# Editing a nanobody against a helical face of a Dabb family protein

The site on this Dabb family protein from Sphingomonadaceae posed a mixed chemical problem. Its helices presented small nonpolar side chains, a proline and a tryptophan, with charged residues among them. A binder had to cover the greasy surface while leaving those charges a polar partner or access to water.

Target sequence, possibly one domain of the protein: MFVHIFAFKWKDAATAAHVDAAVRAVVAFRGVVDGLSDVFIGSNVSDNAPEYTTTAAMMFASRQAYDAYVVHPAHVALLDWLVPLIDPIELDFEAVIQDA

Starting nanobody (VHH): QVQLVESGGGLAKPGGSLRLSCVATGTLSRFNVMGWYRQAPGKDRELVAEIHPYGVPFYADSVKGRFTISRDDAKNAVYLQMSDLKSEDTAVYYCNIRDYYLERGELVREDYWGQGTRVTVSS

Predicted complex (target, then binder):
């Protein structure tokens, strides 16, 4: 399982409508992107790095599913407007899975 | 095979209003950006407004508060409500759709343009 974690600092030009639209778009990936099993996105409540107000985790069946997501039209259409409004961080990893 | 048909241009007085419409024929993906650009005589084409799939609009500074963009995905249509028109709004207005889709597993971006509709604001 490949896990894609990201968080955004929102630039001054961003509005609450932009935040809501980004959240709705990310949630909608689950029904559209093959190999994406779970999406979690919400407001950061940590006192550590509180400026990253939107944070998310996306669970992919494989690294290949994540690579396909990177170029997926749903993702690219989101980035078209999102990238100028954010300073993102990403933390991506292959999950360590305990045996059955 | 996507074609864009603009309408709603014409002559207006300063302070007046016009509503531009653009309807796309053919097949679009669900992941497109619809917008309006304009070109005044002797100037470069410039973005006026665009609207993304989840209804997020962006406006040029010169039109903020006066123009409103909207979209109707069921009709593949985009609209520009222009209010408080000024002489500097005089231009040919072009509809644009940027469509993102997969063709044989590869990402494609297609830009479709309308023929333009003229807006004249004269005092």
């Amino acid at each position: 399982m490949f896990v894609h974690i990201f968080a955004f600092k929102w630039k001054d030009a961003a509005t609450a409508a932009h935040v809501d639209a980004a959240v709705r778009a990310v949630v909608a990936f689950r029904g559209v992107v093959d190999g994406l099993s779970d999406v979690f996105i919400g407001s950061n409540v940590s006192d550590n790095a509180p400026e990253y107000t939107t944070t998310a985790a996306m669970m992919f069946a494989s690294r290949q599913a994540y690579d396909a997501y990177v170029v997926h039209p749903a993702h690219v259409a989101l980035l078209d407007w999102l990238v100028p409004l954010i300073d993102p961080i990403e933390l991506d990893f292959e999950a360590v899975i305990q045996d059955a | 095979q996507v074609q864009l048909v603009e309408s709603g241009g014409g002559l207006a007085k300063p302070g007046g209003s016009l509503r531009l419409s653009c309807v796309a024929t053919g097949t679009l993906s669900r992941f497109n950006v619809m917008g309006w650009y304009r070109q005044a005589p002797g100037k470069d084409r410039e973005l006026v407004a665009e609207i993304h799939p989840y209804g997020v609009p962006f406006y040029a500074d010169s039109v903020k508060g006066r123009f409103t963009i909207s979209r109707d995905d069921a009709k593949n249509a985009v609209y520009l409500q222009m209010s408080d028109l000024k002489s500097e709004d005089t231009a040919v207005y072009y509809c644009n759709i940027r469509d993102y889709y997969l063709e044989r597993g590869e990402l494609v971006r297609e830009d479709y343009w309308g023929q333009g509709t003229r807006v004249t604001v004269s005092s």

All structures and binding effects here came from computation, not measurement. Numbering runs sequentially along each chain, not by an antibody scheme. Each variant was compared with the parent, the best design up to that point.

At the start, the binder's F31 in CDR1 lay against target V32, H72, P73 and A74. CDR2 covered the target's A21–A28 stretch and W81, while CDR3 ran along P73–D80. Edited positions always belong to the binder.

## Y100→T and L102→F

With Y100→T and L102→F in CDR3, predicted affinity fell sharply. Y100 had lain along target P73, V76, A77 and D80, hydrogen-bonding to D80, and L102 had rested on P73. The variant could not be placed reliably. Threonine probably lacked tyrosine's reach, though the bulkier F102 may have contributed.

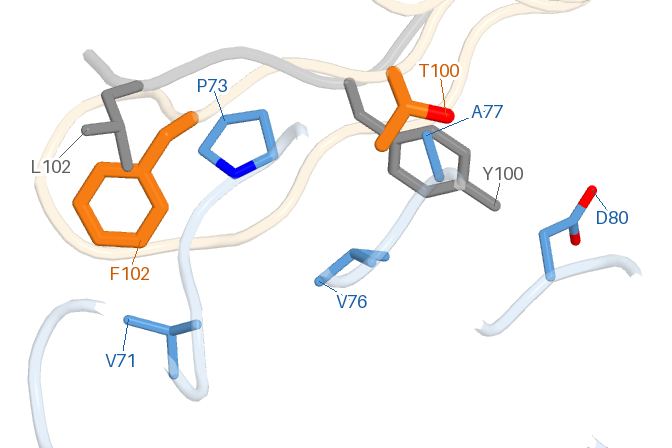
Y100→T and L102→F near target P73, V76, A77 and D80, with old side chains gray, new ones orange and target residues blue. Dashes in these pictures mark polar contacts in a single prediction; the text counts only contacts that most of the models share.

## Y54→F and F58→M

The CDR2 pair Y54→F and F58→M was computed to be unfavorable. Y54 had touched target A25 and A28 and made a backbone hydrogen bond to R24; F58 had covered H18, W81 and L85. The new pose was uncertain, so either the missing hydroxyl or the exchange of a flat ring for a flexible chain could have been responsible.

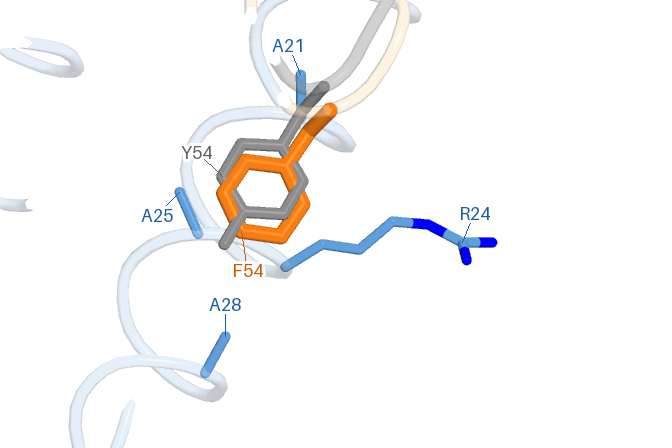
Y54→F beside target A21, R24, A25 and A28.

## L107→F

L107→F alone had a strongly negative predicted effect. This CDR3 leucine had sat against target P73 and V76, and no dependable pose emerged with phenylalanine. Both are hydrophobic, which suggested that the rigid ring was the wrong size or shape.

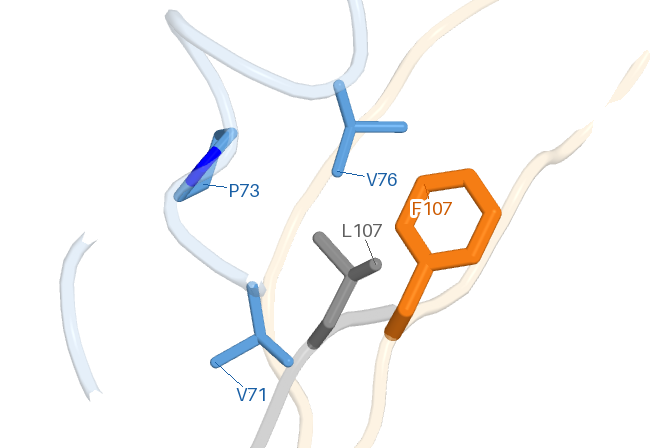
L107→F beside target V71, P73 and V76.

## F31→P and F58→T

Computed binding dropped steeply with F31→P and F58→T. The edits removed rings from separate patches, one around target P73 and the other around W81, and left the binding mode unresolved. Lost nonpolar coverage was a plausible cause, and proline may also have constrained CDR1.

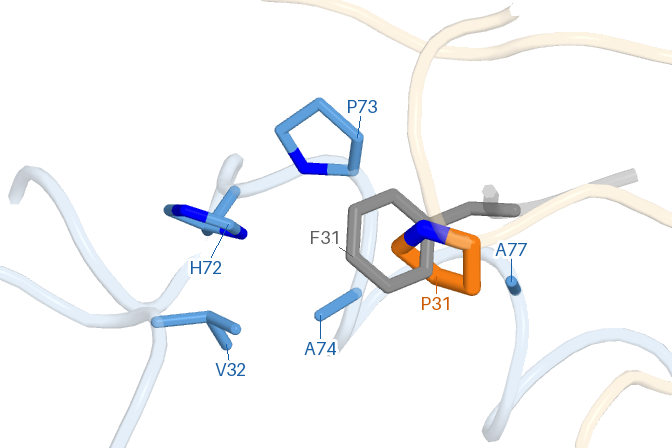
F31→P near target V32, H72, P73, A74 and A77.

## E103→D and E106→K

Combining E103→D and E106→K lowered predicted affinity greatly. Neither CDR3 glutamate had held a steady target contact, and the variant had no trustworthy pose, so contacts did not explain the loss. Shortening one acid and reversing the other's charge may have disturbed the loop.

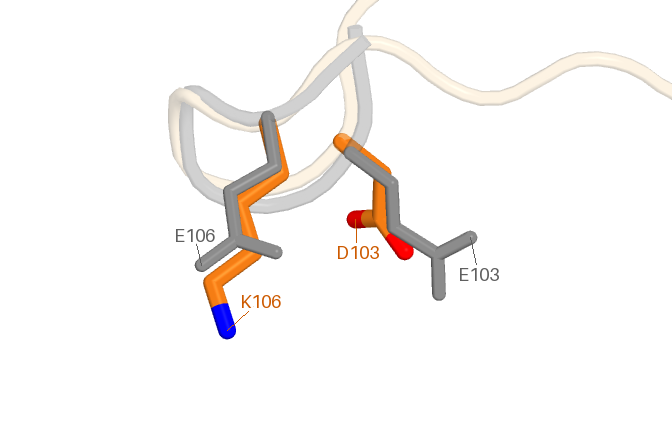
E103→D and E106→K laid onto the parent's pose, with no target residue close enough to draw.

## Y101→W

For Y101→W, the predicted effect was strongly negative. The CDR3 tyrosine had only grazed target P73, and the tryptophan variant could not be positioned with confidence. So slight a contact explained little; the larger ring might have displaced neighboring loop residues.

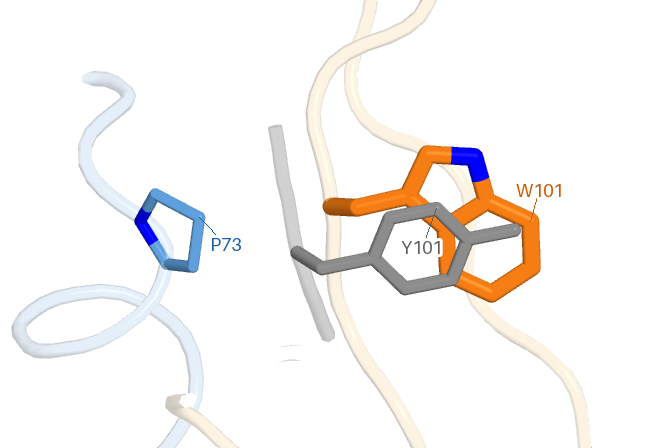
Y101→W near target P73.

## P57→V and Y100→G

Computed binding went down with P57→V and Y100→G, and the pose became uncertain. P57 in CDR2 had merely brushed target H18, whereas glycine removed the whole Y100 side chain from the P73–D80 helix. That deletion seemed the likelier cause, but the pair did not isolate it.

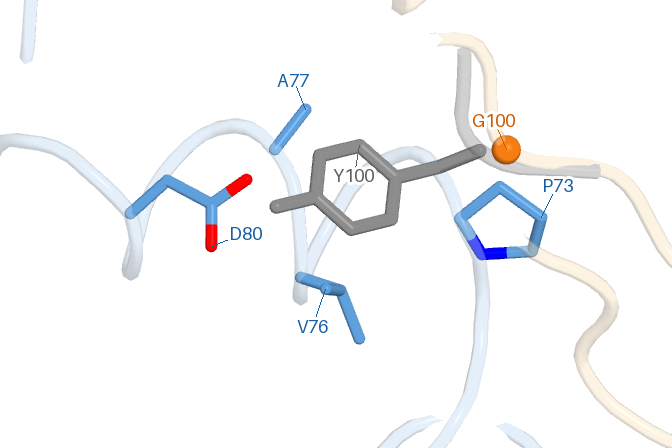
Y100→G beside target P73, V76, A77 and D80.

## F31→W and H52→E

F31→W with H52→E was computed to be highly unfavorable, with no reliable placement. H52 in CDR2 had lain against target D80 and W81, and the binder's E50 was already near D80. Another acid there may have added repulsion, while tryptophan may have fitted F31's patch poorly.

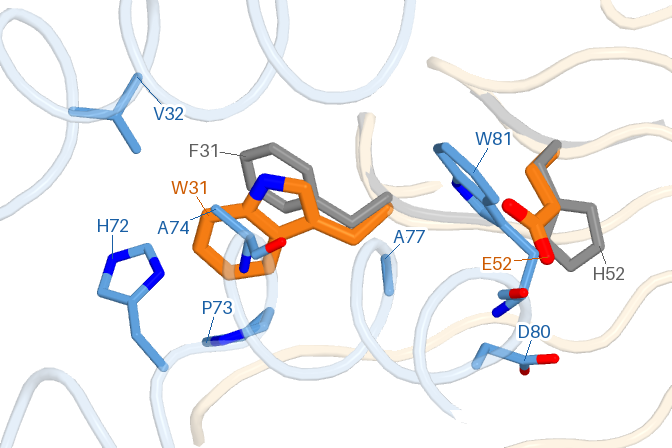
F31→W and H52→E laid onto the parent's pose, near target H72, P73, A74, D80 and W81.

## R98→S

Predicted affinity fell a long way with R98→S. The CDR3 arginine had formed a salt bridge with target D80, which short, neutral serine could not reproduce. Although the new pose was unclear, this single edit suggested that D80 needed its positive partner.

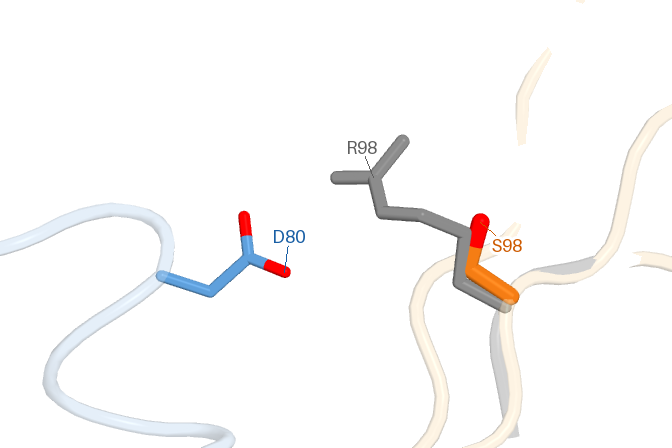
R98→S laid onto the parent's pose, near target D80.

## R98→Y and L102→V

R98→Y with L102→V also had a large negative predicted effect and gave no settled pose. Tyrosine kept bulk near target D80 but lacked the charge, consistent with the serine result. Valine's shorter reach toward target P73 could have added to the loss.

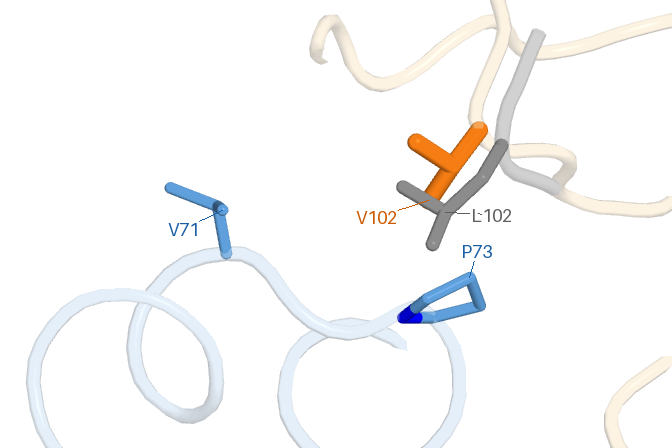
L102→V near target V71 and P73.

## Y54→N and Y101→F

With Y54→N and Y101→F, computed binding went far down. Asparagine removed the ring that had covered target A25 and A28, and phenylalanine removed a hydroxyl from a residue at the fringe of P73. Lacking a credible pose or separate tests, neither edit could be singled out.

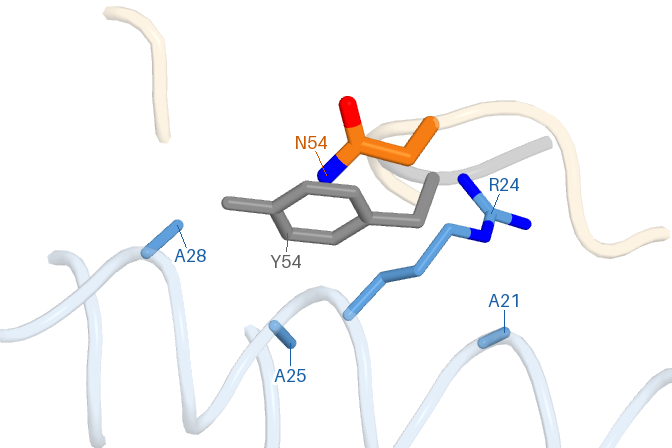
Y54→N laid onto the parent's pose, near target A21, R24, A25 and A28.

## L107→R

L107→R was computed to be very unfavorable, and its placement was doubtful. A long, charged chain replaced the leucine on nonpolar target P73 and V76. Together with the phenylalanine result, this suggested a preference for a compact aliphatic residue.

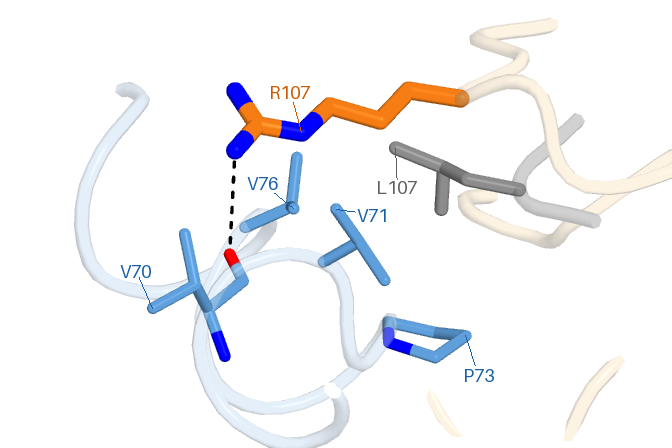
L107→R near target V70, V71, P73 and V76.

## R30→K and G55→D

Predicted affinity rose sharply with R30→K in CDR1 and G55→D in CDR2. K30 only skimmed target V32, as R30 had, and position 55 had no steady target contact before or after. Their contacts therefore did not explain the gain. Aspartate may have restricted the CDR2 backbone or altered local electrostatics, but neither edit was tested alone. Both were carried into the new parent.

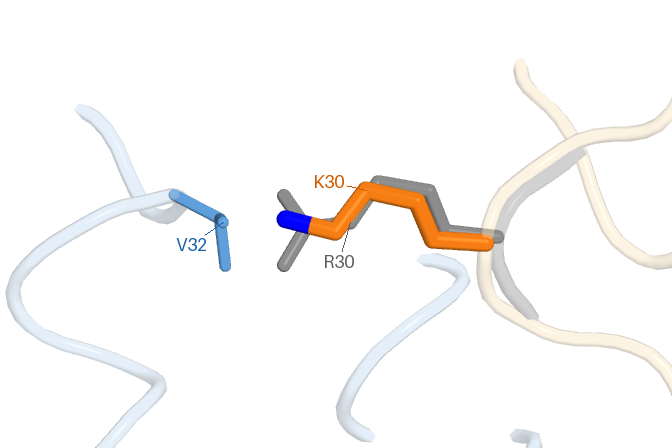
R30→K near target V32.

## P57→I

On that parent, P57→I had a positive predicted effect. Position 57 made no steady target contact as either proline or isoleucine, so the benefit was presumably indirect, perhaps through the neighboring interface residues V56 and F58. The earlier valine edit was no clean comparison, having come with Y100→G on another parent. I57 was kept alongside K30 and D55.

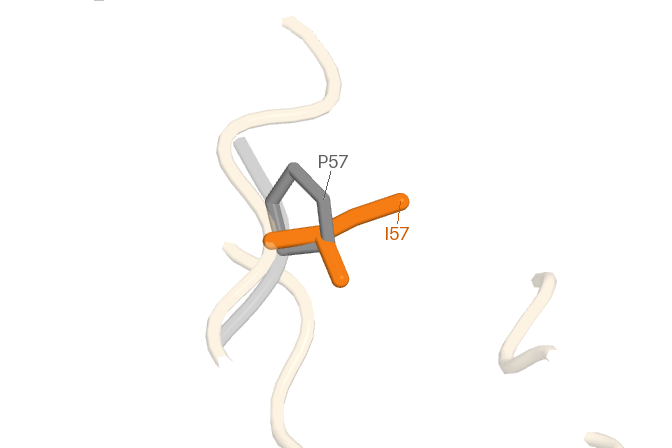
P57→I, with no target residue close enough to draw.

## Y100→L and L102→Y

Y100→L with L102→Y sent computed binding steeply down. L100 still covered target P73, V76 and A77 but lost D80, including the hydrogen bond. Y102 kept P73 and added H72, and the binder's F31 gained A77.

Around target D80, the binder's R109 took over the salt bridge from R98, H52 lost contact, and E50 was no longer close. The added contacts and eased repulsion apparently did not make up for the original arrangement.

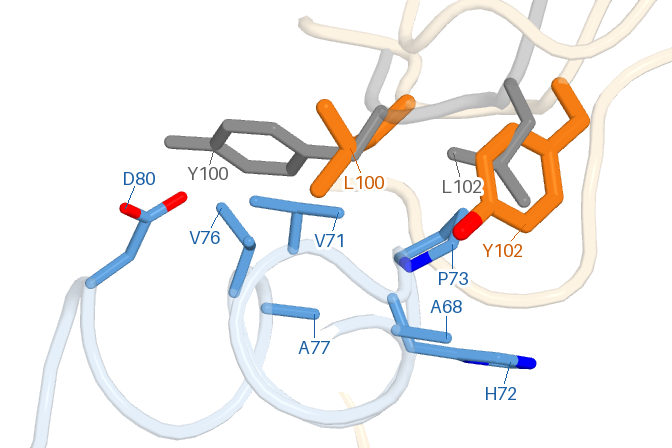
Y100→L and L102→Y near target H72, P73, V76, A77 and D80.

## F31→L and F58→L

Predicted affinity fell greatly with F31→L and F58→L. In this parent, F31 rested on target P73 and A74, and F58 on W81 and L85. Leucine preserved hydrophobicity, yet no convincing pose remained, suggesting that one or both patches favored a broad aromatic face.

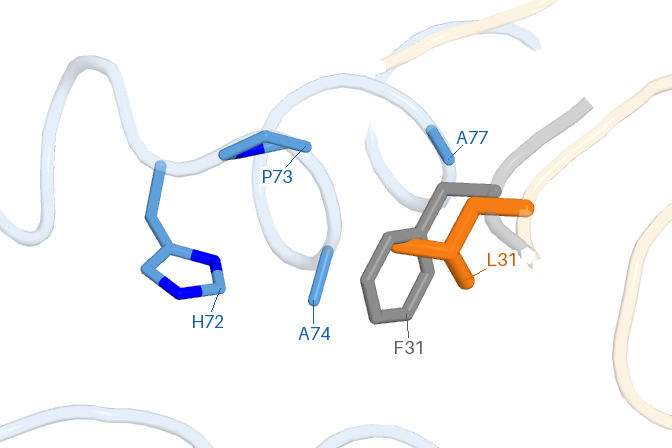
F31→L near target H72, P73, A74 and A77.

## F31→V

The predicted effect of F31→V alone was strongly negative. Valine still touched target P73 and A74, but the wider interface shifted. The binder's Y54 traded target R24 for A28, R109 gained a salt bridge to D80, and H52 and E50 lost their proximity to that acid. The phenyl ring may thus have helped set the angle of the whole binder.

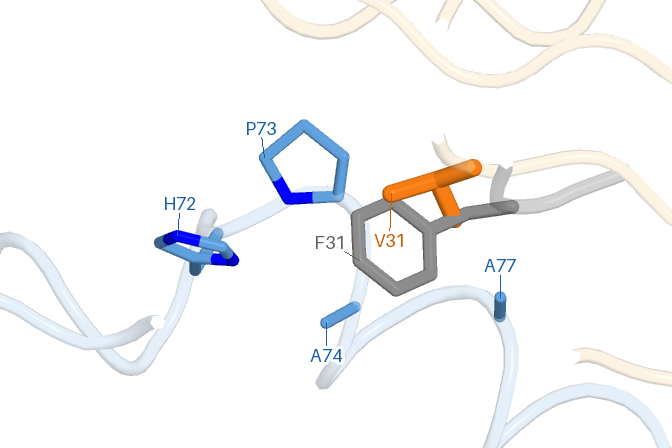
F31→V near target H72, P73, A74 and A77.

## The resulting design

The best design carried R30→K, G55→D and P57→I: QVQLVESGGGLAKPGGSLRLSCVATGTLSKFNVMGWYRQAPGKDRELVAEIHPYDVIFYADSVKGRFTISRDDAKNAVYLQMSDLKSEDTAVYYCNIRDYYLERGELVREDYWGQGTRVTVSS

Its predicted binding was far better than the start's, although the modelled interface was only moderately confident. Y54 now lay against target A21, R24 and A25, and the main CDR3 contacts were unchanged.

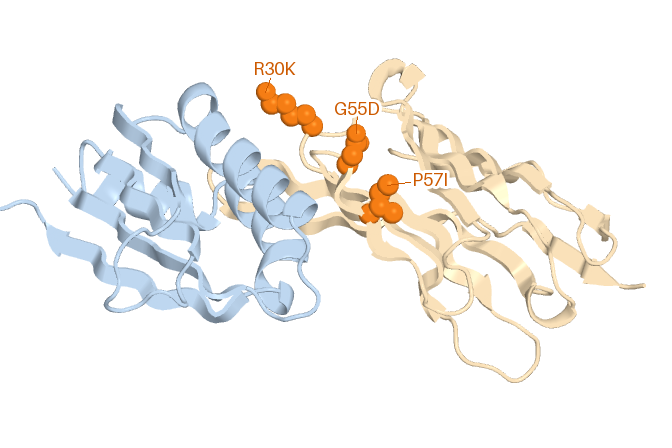
The final complex, with the target pale blue, the binder pale orange and side chains that differ from the start as orange spheres.

## What this target wants

The predictions favored phenylalanine at binder position 31 over target P73 and A74, leucine at 107 against P73 and V76, and arginine at 98 opposite D80. Single edits supported each, as they did keeping Y101 over tryptophan.

Paired edits gave weaker support for the binder's Y100, whose ring covered the helix while it hydrogen-bonded to D80, and for L102 on P73, H52 beside D80 and W81, Y54 along A21–A25, and F58 on W81 and L85. The binder's V56 on W81 and E50 near D80 were never varied.

The predictions argued against shrinking the interface rings, putting bulk or charge at 107, removing the charge at 98, and probably adding an acid near D80. Computed gains came from K30 with D55 and from I57, all outside the main contacts. Such positions were not automatically free to change, as the E103 and E106 edits showed.